Designing a minibinder against a bacterial cysteine dioxygenase

A tryptophan on a strand of the target is the landmark of this site, with several side chains of the starting binder gathered around it. The target is a type I cysteine dioxygenase from Pseudonocardiaceae, and the binder has 79 residues. All structures and binding outcomes here come from computation, not from measurement.

Target sequence: MLPVRHLRRLVDDIAKSPEIWLSAVRFDLDHRYCLRLRRDDQHEVWLICWDIGQDTLLHDHGGSVGAFAIARGALMEDFGTINSATLRTRRHPTGTAVGFGADYLHNLVNVGMDPTISIHAYSPPLRVMNFYCWLPTGTHHLRAIECDTPEPDTTLLEAQAATLHQP

Starting binder: MSREERRNFRRAVREFSFYLEEYGNLSFEEFKELVDEAAKILKKPPLSEEELKKFYEEYLENKDVPIQFARYVVSYIAR

In silico complex, binder last:
């Protein structure tokens, strides 16, 4: 497991070096486009391309620490920890870099009018993500998904979350 | 959920959350307009007055998480 401050510096440096990622930028209408730029036994780095309105569900990283940086555009983030019911919201413009610990809980959304490009790192590499649903009564765990990508298929989770509403 | 339904869900969440964030102290009528638009995007009937009043009370208590709140309401409409 690499230090969070190392991951944060790494994604910030890559985000500020478009020669590394610009030719690989792609957008998919149905989901975020994710391309792994680097992987070894201790970490991995991803390019993530967000069309307008693309997002993640509320999730953690299965015990991995991580970081992300905004290379172009902006993202809105709801964040907290898996041990707290309280979430906060913040906006990350181009040039922002954020590091996070193993208990970090968040989602990201491109609410803007332009595509967004971000660089993400995880240590150790992703193997599982837990997904959650926020309700006024608290944050509820939905499912753990074994995955080796930050974009597992969450279609069924959106339907599952809908069943948590009271009649 | 079809590909079109997923796109509509995402659009409804994006537009609702944008206005919740941008216009922080919505009146009930302003809130109702946003919820009605989300239902229209999803091709669902508008919520009842009772449902709207319940969600508005919850909105007043959860202004600090507009994205999660928007997803919560839109998910209810989409069910």
């Amino acid at each position: 497991m690499l230090p969070v401050r190392h991951l944060r510096r790494l994604v910030d440096d890559i985000a500020k070096s478009p020669e590394i990622w610009l030719s690989a930028v792609r957008f998919d209408l149905d989901h975020r486009y994710c391309l792994r730029l680097r992987r070894d036994d201790q970490h991995e780095v991803w390019l993530i391309c967000w069309d307008i309105g693309q997002d993640t569900l509320l999730h953690d990283h299965g015990g991995s620490v991580g970081a992300f940086a905004i290379a172009r555009g902006a993202l809105m983030e709801d964040f907290g920890t898996i041990n707290s019911a309280t979430l906060r919201t913040r906006r990350h413009p181009t040039g922002t870099a954020v590091g996070f610990g193993a208990d970090y809980l968040h989602n990201l959304v491109n609410v803007g009018m332009d595509p967004t490009i971000s660089i993400h790192a995880y240590s150790p590499p992703l193997r599982v993500m837990n997904f959650y649903c926020w309700l006024p009564t608290g944050t509820h765990h939905l499912r753990a998904i074994e995955c080796d990508t930050p974009e597992p298929d969450t279609t069924l989770l959106e339907a599952q979350a809908a069943t948590l509403h009271q009649p | 959920m079809s590909r079109e339904e997923r796109r509509n869900f995402r659009r409804a969440v994006r537009e609702f959350s944008f206005y919740l964030e941008e216009y922080g102290n919505l009146s009930f009528e302003e809130f109702k307009e946003l919820v009605d638009e989300a239902a229209k995007i999803l091709k669902k009937p508008p919520l009842s007055e009772e449902e709207l009043k319940k969600f508005y009370e919850e909105y007043l208590e959860n202004k600090d998480v507009p994205i999660q709140f928007a997803r919560y309401v839109v998910s209810y409409i989409a069910r």

The tryptophan is target W134. Binder helix 4 and the loop before it lie against this residue and the neighboring strands, while helix 1 runs along the target's loops. Each step mutates the running best and is compared with it.

Step 1. My guess is that Q68V, in helix 4, leaves predicted binding about unchanged. The glutamine hydrogen bonds to target D78 and N107. Valine gives up those side-chain bonds but keeps the backbone bond to D78, packs against D78 and W134, and adds L87. Nonpolar contact may make up for the lost polar bonds. Q68 stays.

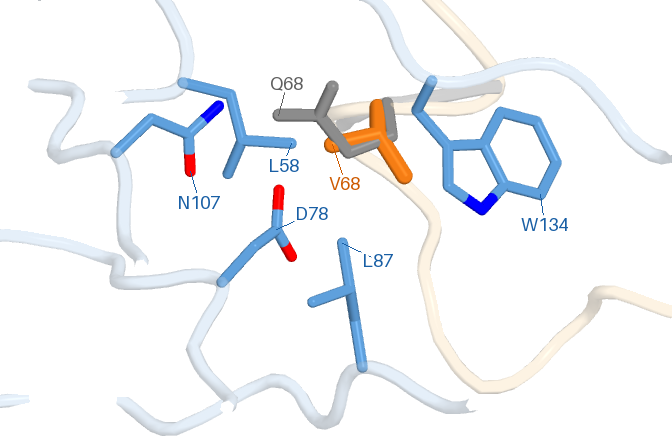
Q68V near target D78, N107 and W134, with the old side chain gray, the new one orange and target residues blue. The close-ups each come from a single predicted structure, whose polar contacts are dashed; the discussion ignores those that don't recur across predictions.

Step 2. Taken together, E58W in helix 3 and F69I in helix 4 appear to disfavor binding in the prediction. The new tryptophan adds target W134 to the glutamate's contact with P136, but isoleucine loses the phenylalanine's hold on W134, and binder Y72 loses that contact too. Thinner packing from helix 4 could be the cause, though the mutations aren't separated. Both are dropped.

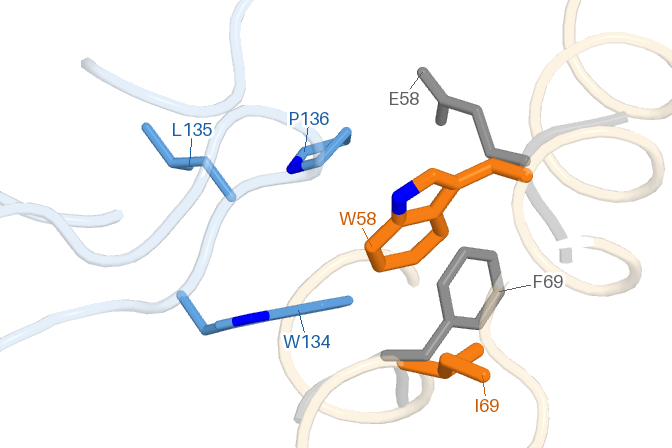
E58W and F69I beside target W134, L135 and P136.

Step 3. Should R14F in helix 1 and S75A in helix 4 be made, recognition of the target is expected to continue much as before. Phenylalanine lies against target I52, G53 and V111, as arginine does, so a ring can apparently stand in for the arginine's long stem. Position 75 only grazes target A162 and H165 either way. Neither mutation is kept.

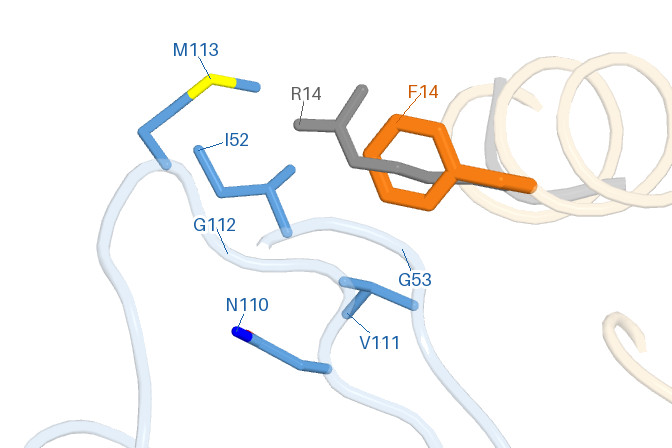
R14F beside target I52, G53 and V111.

Step 4. My guess is that V65S, in the loop before helix 4, weakens predicted binding. Valine rests on target L87 and W134, while serine makes only glancing contact. A small polar side chain probably leaves this hydrophobic patch poorly covered. V65 stays.

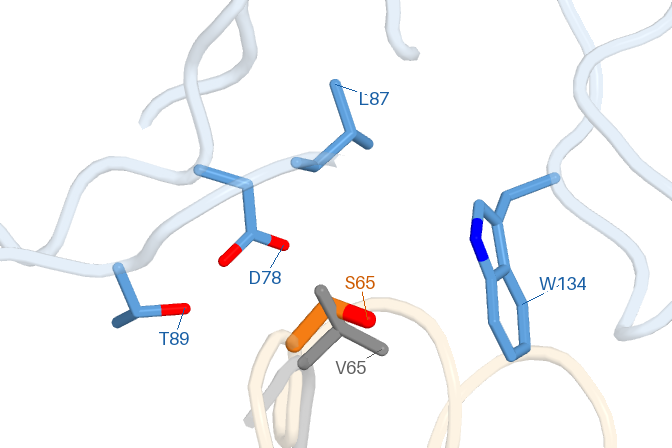
V65S near target L87 and W134.

Step 5. Taken on its own, E21Y in helix 1 appears to favor binding in the model. Glutamate packs only on target M76, whereas tyrosine reaches T89 as well. A broad ring plausibly suits the methionine and threonine better than a charged carboxylate does. This becomes the running best.

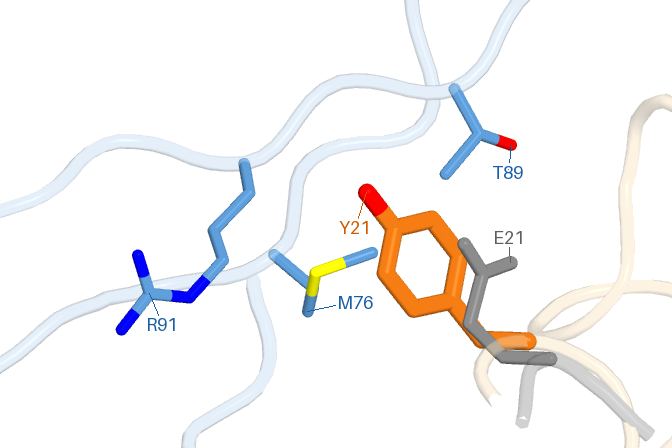
E21Y beside target M76, T89 and R91.

Step 6. Should V65A be made, recognition is predicted to deteriorate. Alanine hardly reaches target L87 and loses W134. Binder D64 gains a backbone hydrogen bond with target T89, while binder R7 loses its salt bridge to target D30. Since alanine is nonpolar, the problem it shares with serine seems to be short reach. V65 is retained.

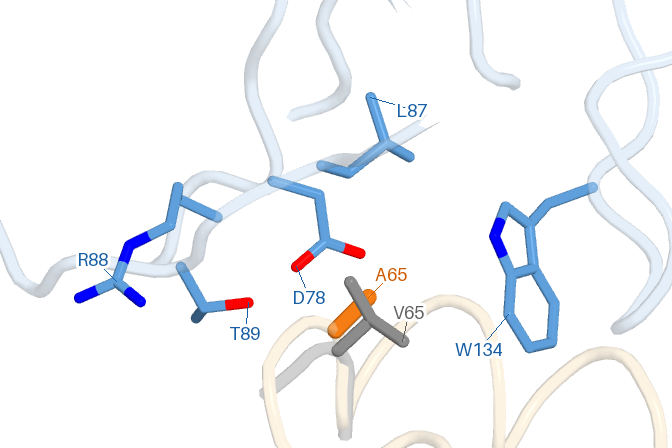
V65A near target L87, T89 and W134.

Step 7. My guess is that F18Y, in helix 1, makes no real difference to predicted binding. Both rings merely brush target V111, and the added hydroxyl finds no partner on the target. The running best keeps F18.

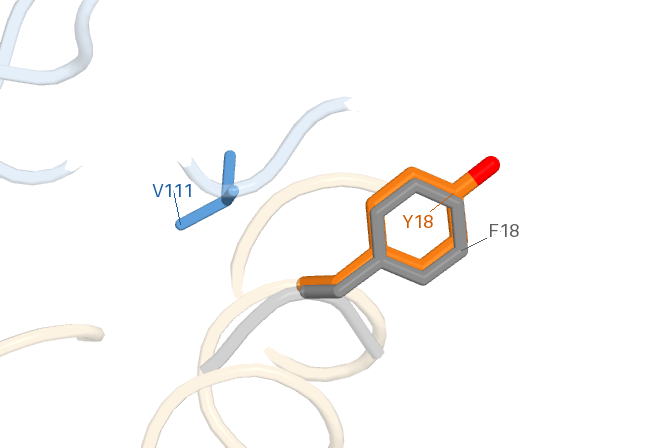
F18Y near target V111.

Step 8. Taken on its own, Q68R appears to disfavor binding strongly in the prediction. Arginine forms a salt bridge with target D78 and, like glutamine, hydrogen bonds to N107 and packs on W134. Those contacts look attractive and don't explain the large drop. The pocket may accommodate such a long, positive side chain poorly. The mutation is discarded.

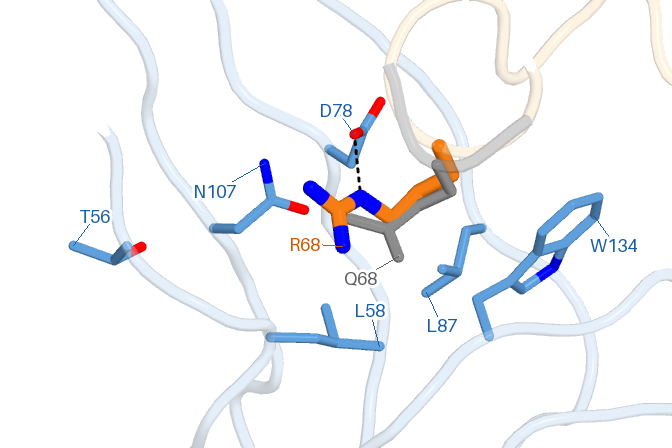
Q68R among target D78, N107 and W134.

Step 9. Should F18L and Q68E be made, recognition is expected to improve. Leucine packs against target V111, which phenylalanine only skims. Glutamate keeps the hydrogen bond to target N107, adds packing on target L58 and N107, and makes a backbone bond to D78, although it puts its negative charge near that aspartate. Binder I67 also gains a backbone bond to D78 and contact with target E77. Closer packing may outweigh the repulsion, but I can't credit either mutation alone. Both join the running best.

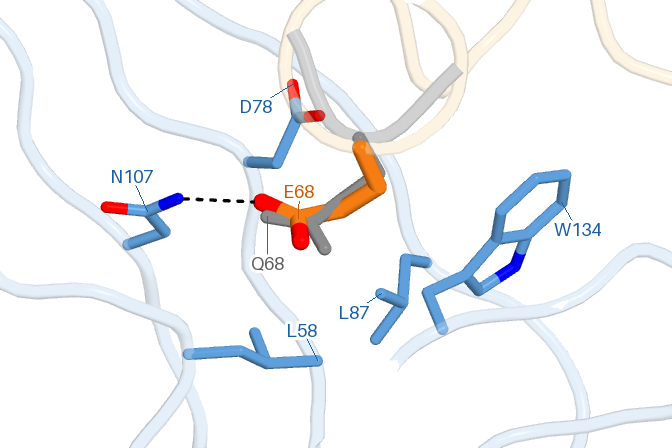
Q68E among target L58, D78, N107 and W134.

Step 10. My guess is that N62I in the loop and I67V in helix 4 together weaken predicted binding. Isoleucine at 62 adds target P136 to the asparagine's contact with W134. Valine at 67 keeps target M76, D78 and V109 but trades E77 for N107, and the salt bridge from binder R7 to target D30 disappears. The smaller valine may fill its place less well, but the contacts don't settle the cause. Neither is carried forward.

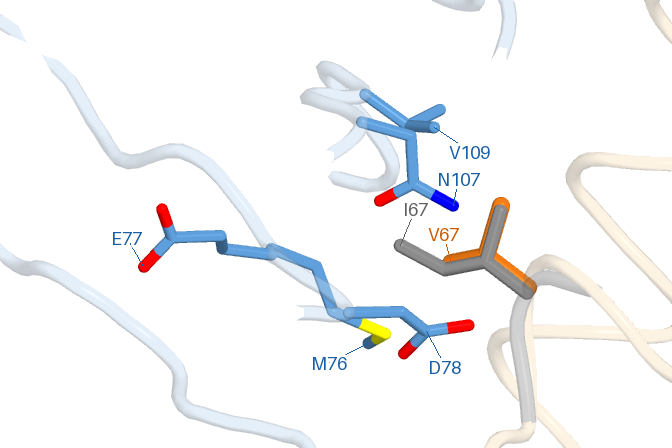
I67V against target M76, E77, D78, N107 and V109.

Step 11. Taken on its own, R10K in helix 1 appears to be binding-neutral in the model. Arginine hydrogen bonds to the backbone of target L29 and packs on G53 and Q54. Lysine swaps all that for a salt bridge with target D55, seemingly an even trade. R10 stays.

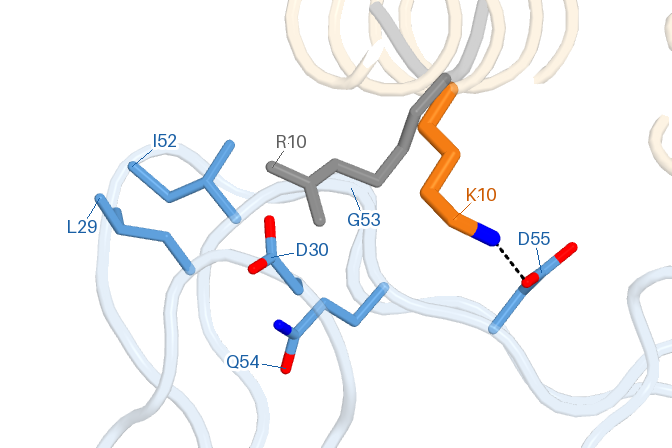
R10K near target L29, G53, Q54 and D55.

Step 12. Should E68F and F69S be made, recognition is predicted to deteriorate sharply. Before the change, both positions pack on target W134, and E68 hydrogen bonds to N107. Afterward the binder can't be placed reliably, so there are no new contacts to read. A ring at 68 may crowd the pocket, losing the ring at 69 may uncover W134, or both. The pair is rejected.

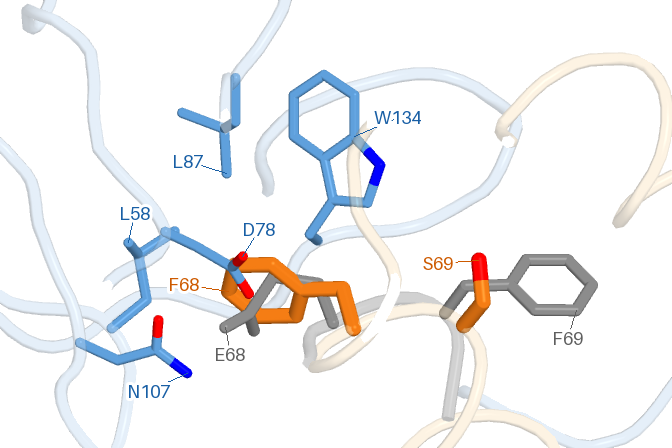
E68F and F69S with target D78, N107 and W134.

Step 13. My guess is that R6N, in helix 1, leaves predicted binding about where it is. Arginine forms a salt bridge with target E158, which the shorter, neutral asparagine scarcely reaches. That charge pair evidently contributes little. The running best keeps R6.

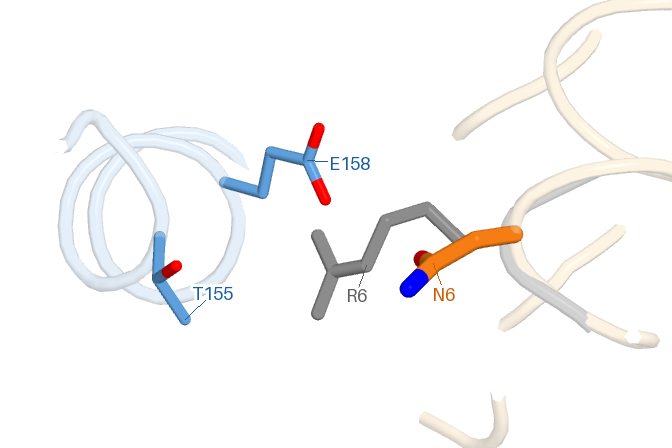
R6N near target T155 and E158.

Step 14. Taken on its own, V65K appears to favor binding in the prediction. Lysine packs on target L87 and W134, as valine does. Binder E68 now touches L87 too, and binder R10 gains a hydrogen bond to the backbone of target D30. The lysine's hydrocarbon stem probably supplies the coverage that serine and alanine lack, though its own contacts don't show why it beats valine. It joins the running best.

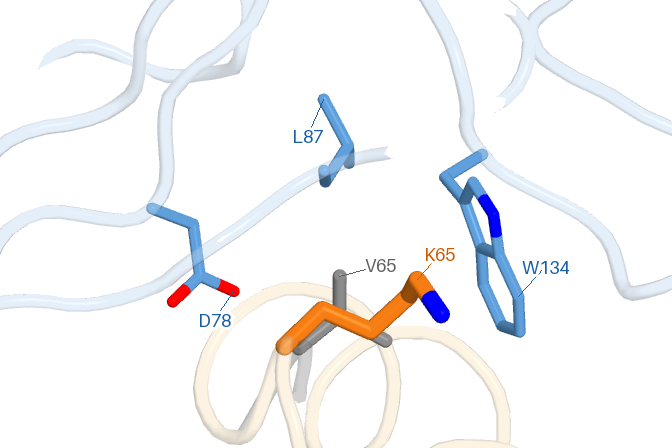
V65K beside target D78, L87 and W134.

Step 15. Should R14K and E68Q be made, recognition is expected to deteriorate greatly. Lysine keeps the packing on target I52, G53 and V111 but lacks the hydrogen bonds arginine now makes to the backbone of V111 and G112. Glutamine hydrogen bonds to target D78 and N107 but loses L58 and L87. The backbone bonds from binder D64 to target T89 and from binder I67 to target D78 also go. The interface seems to loosen in both regions, and the blame can't be divided. Both mutations are dropped.

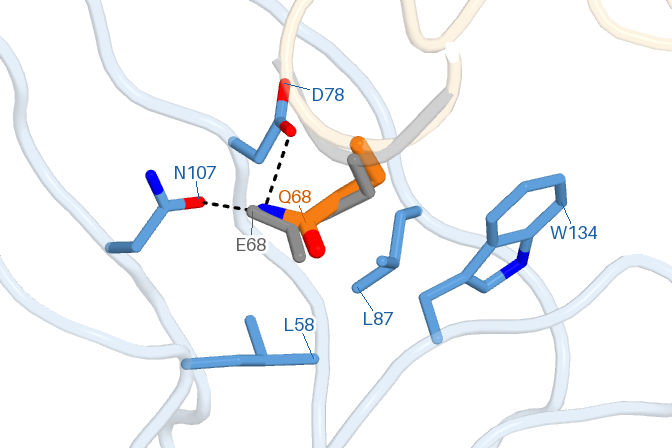
E68Q among target L58, D78, L87, N107 and W134.

The best design overall comes from step 14 and carries F18L, E21Y, V65K and Q68E. It is predicted to bind far better than the start, with a confidently modelled interface.

Final binder: MSREERRNFRRAVREFSLYLYEYGNLSFEEFKELVDEAAKILKKPPLSEEELKKFYEEYLENKDKPIEFARYVVSYIAR

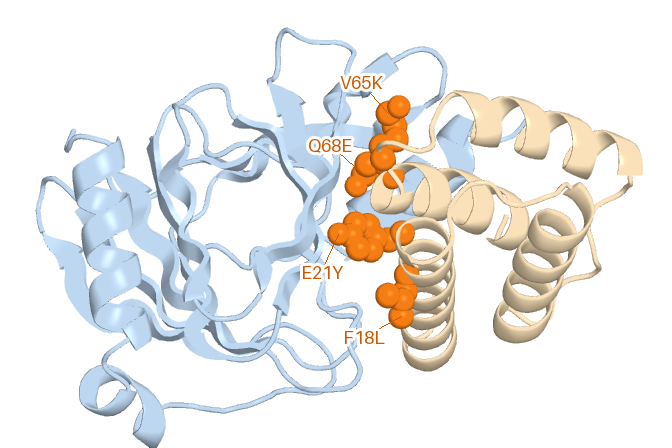
The final complex, with the target pale blue, the binder pale orange and side chains that differ from the start as orange spheres.

So what does this target want? The predictions favor covering its W134 and L87 and fitting closely along the strand that carries D78. Binder position 65 needs enough reach, with lysine preferred to valine, and serine and alanine best avoided. Position 21 does better with tyrosine against target M76 and T89. Glutamate at 68 is favored in company with leucine at 18, despite nearby target D78, whereas arginine at 68 is strongly disfavored even with its salt bridge.

I would also keep binder R14, I67 and F69, although the evidence for each comes from paired mutations, and phenylalanine at 14 is tolerated in an early design. Binder Y72 packs on target W134 through P136 and on H165, and binder R71 pairs with target D55, but neither is tested. Positions 6 and 10 look more forgiving. Overall, the predictions favor well-fitted packing and backbone hydrogen bonds over simply matching charges.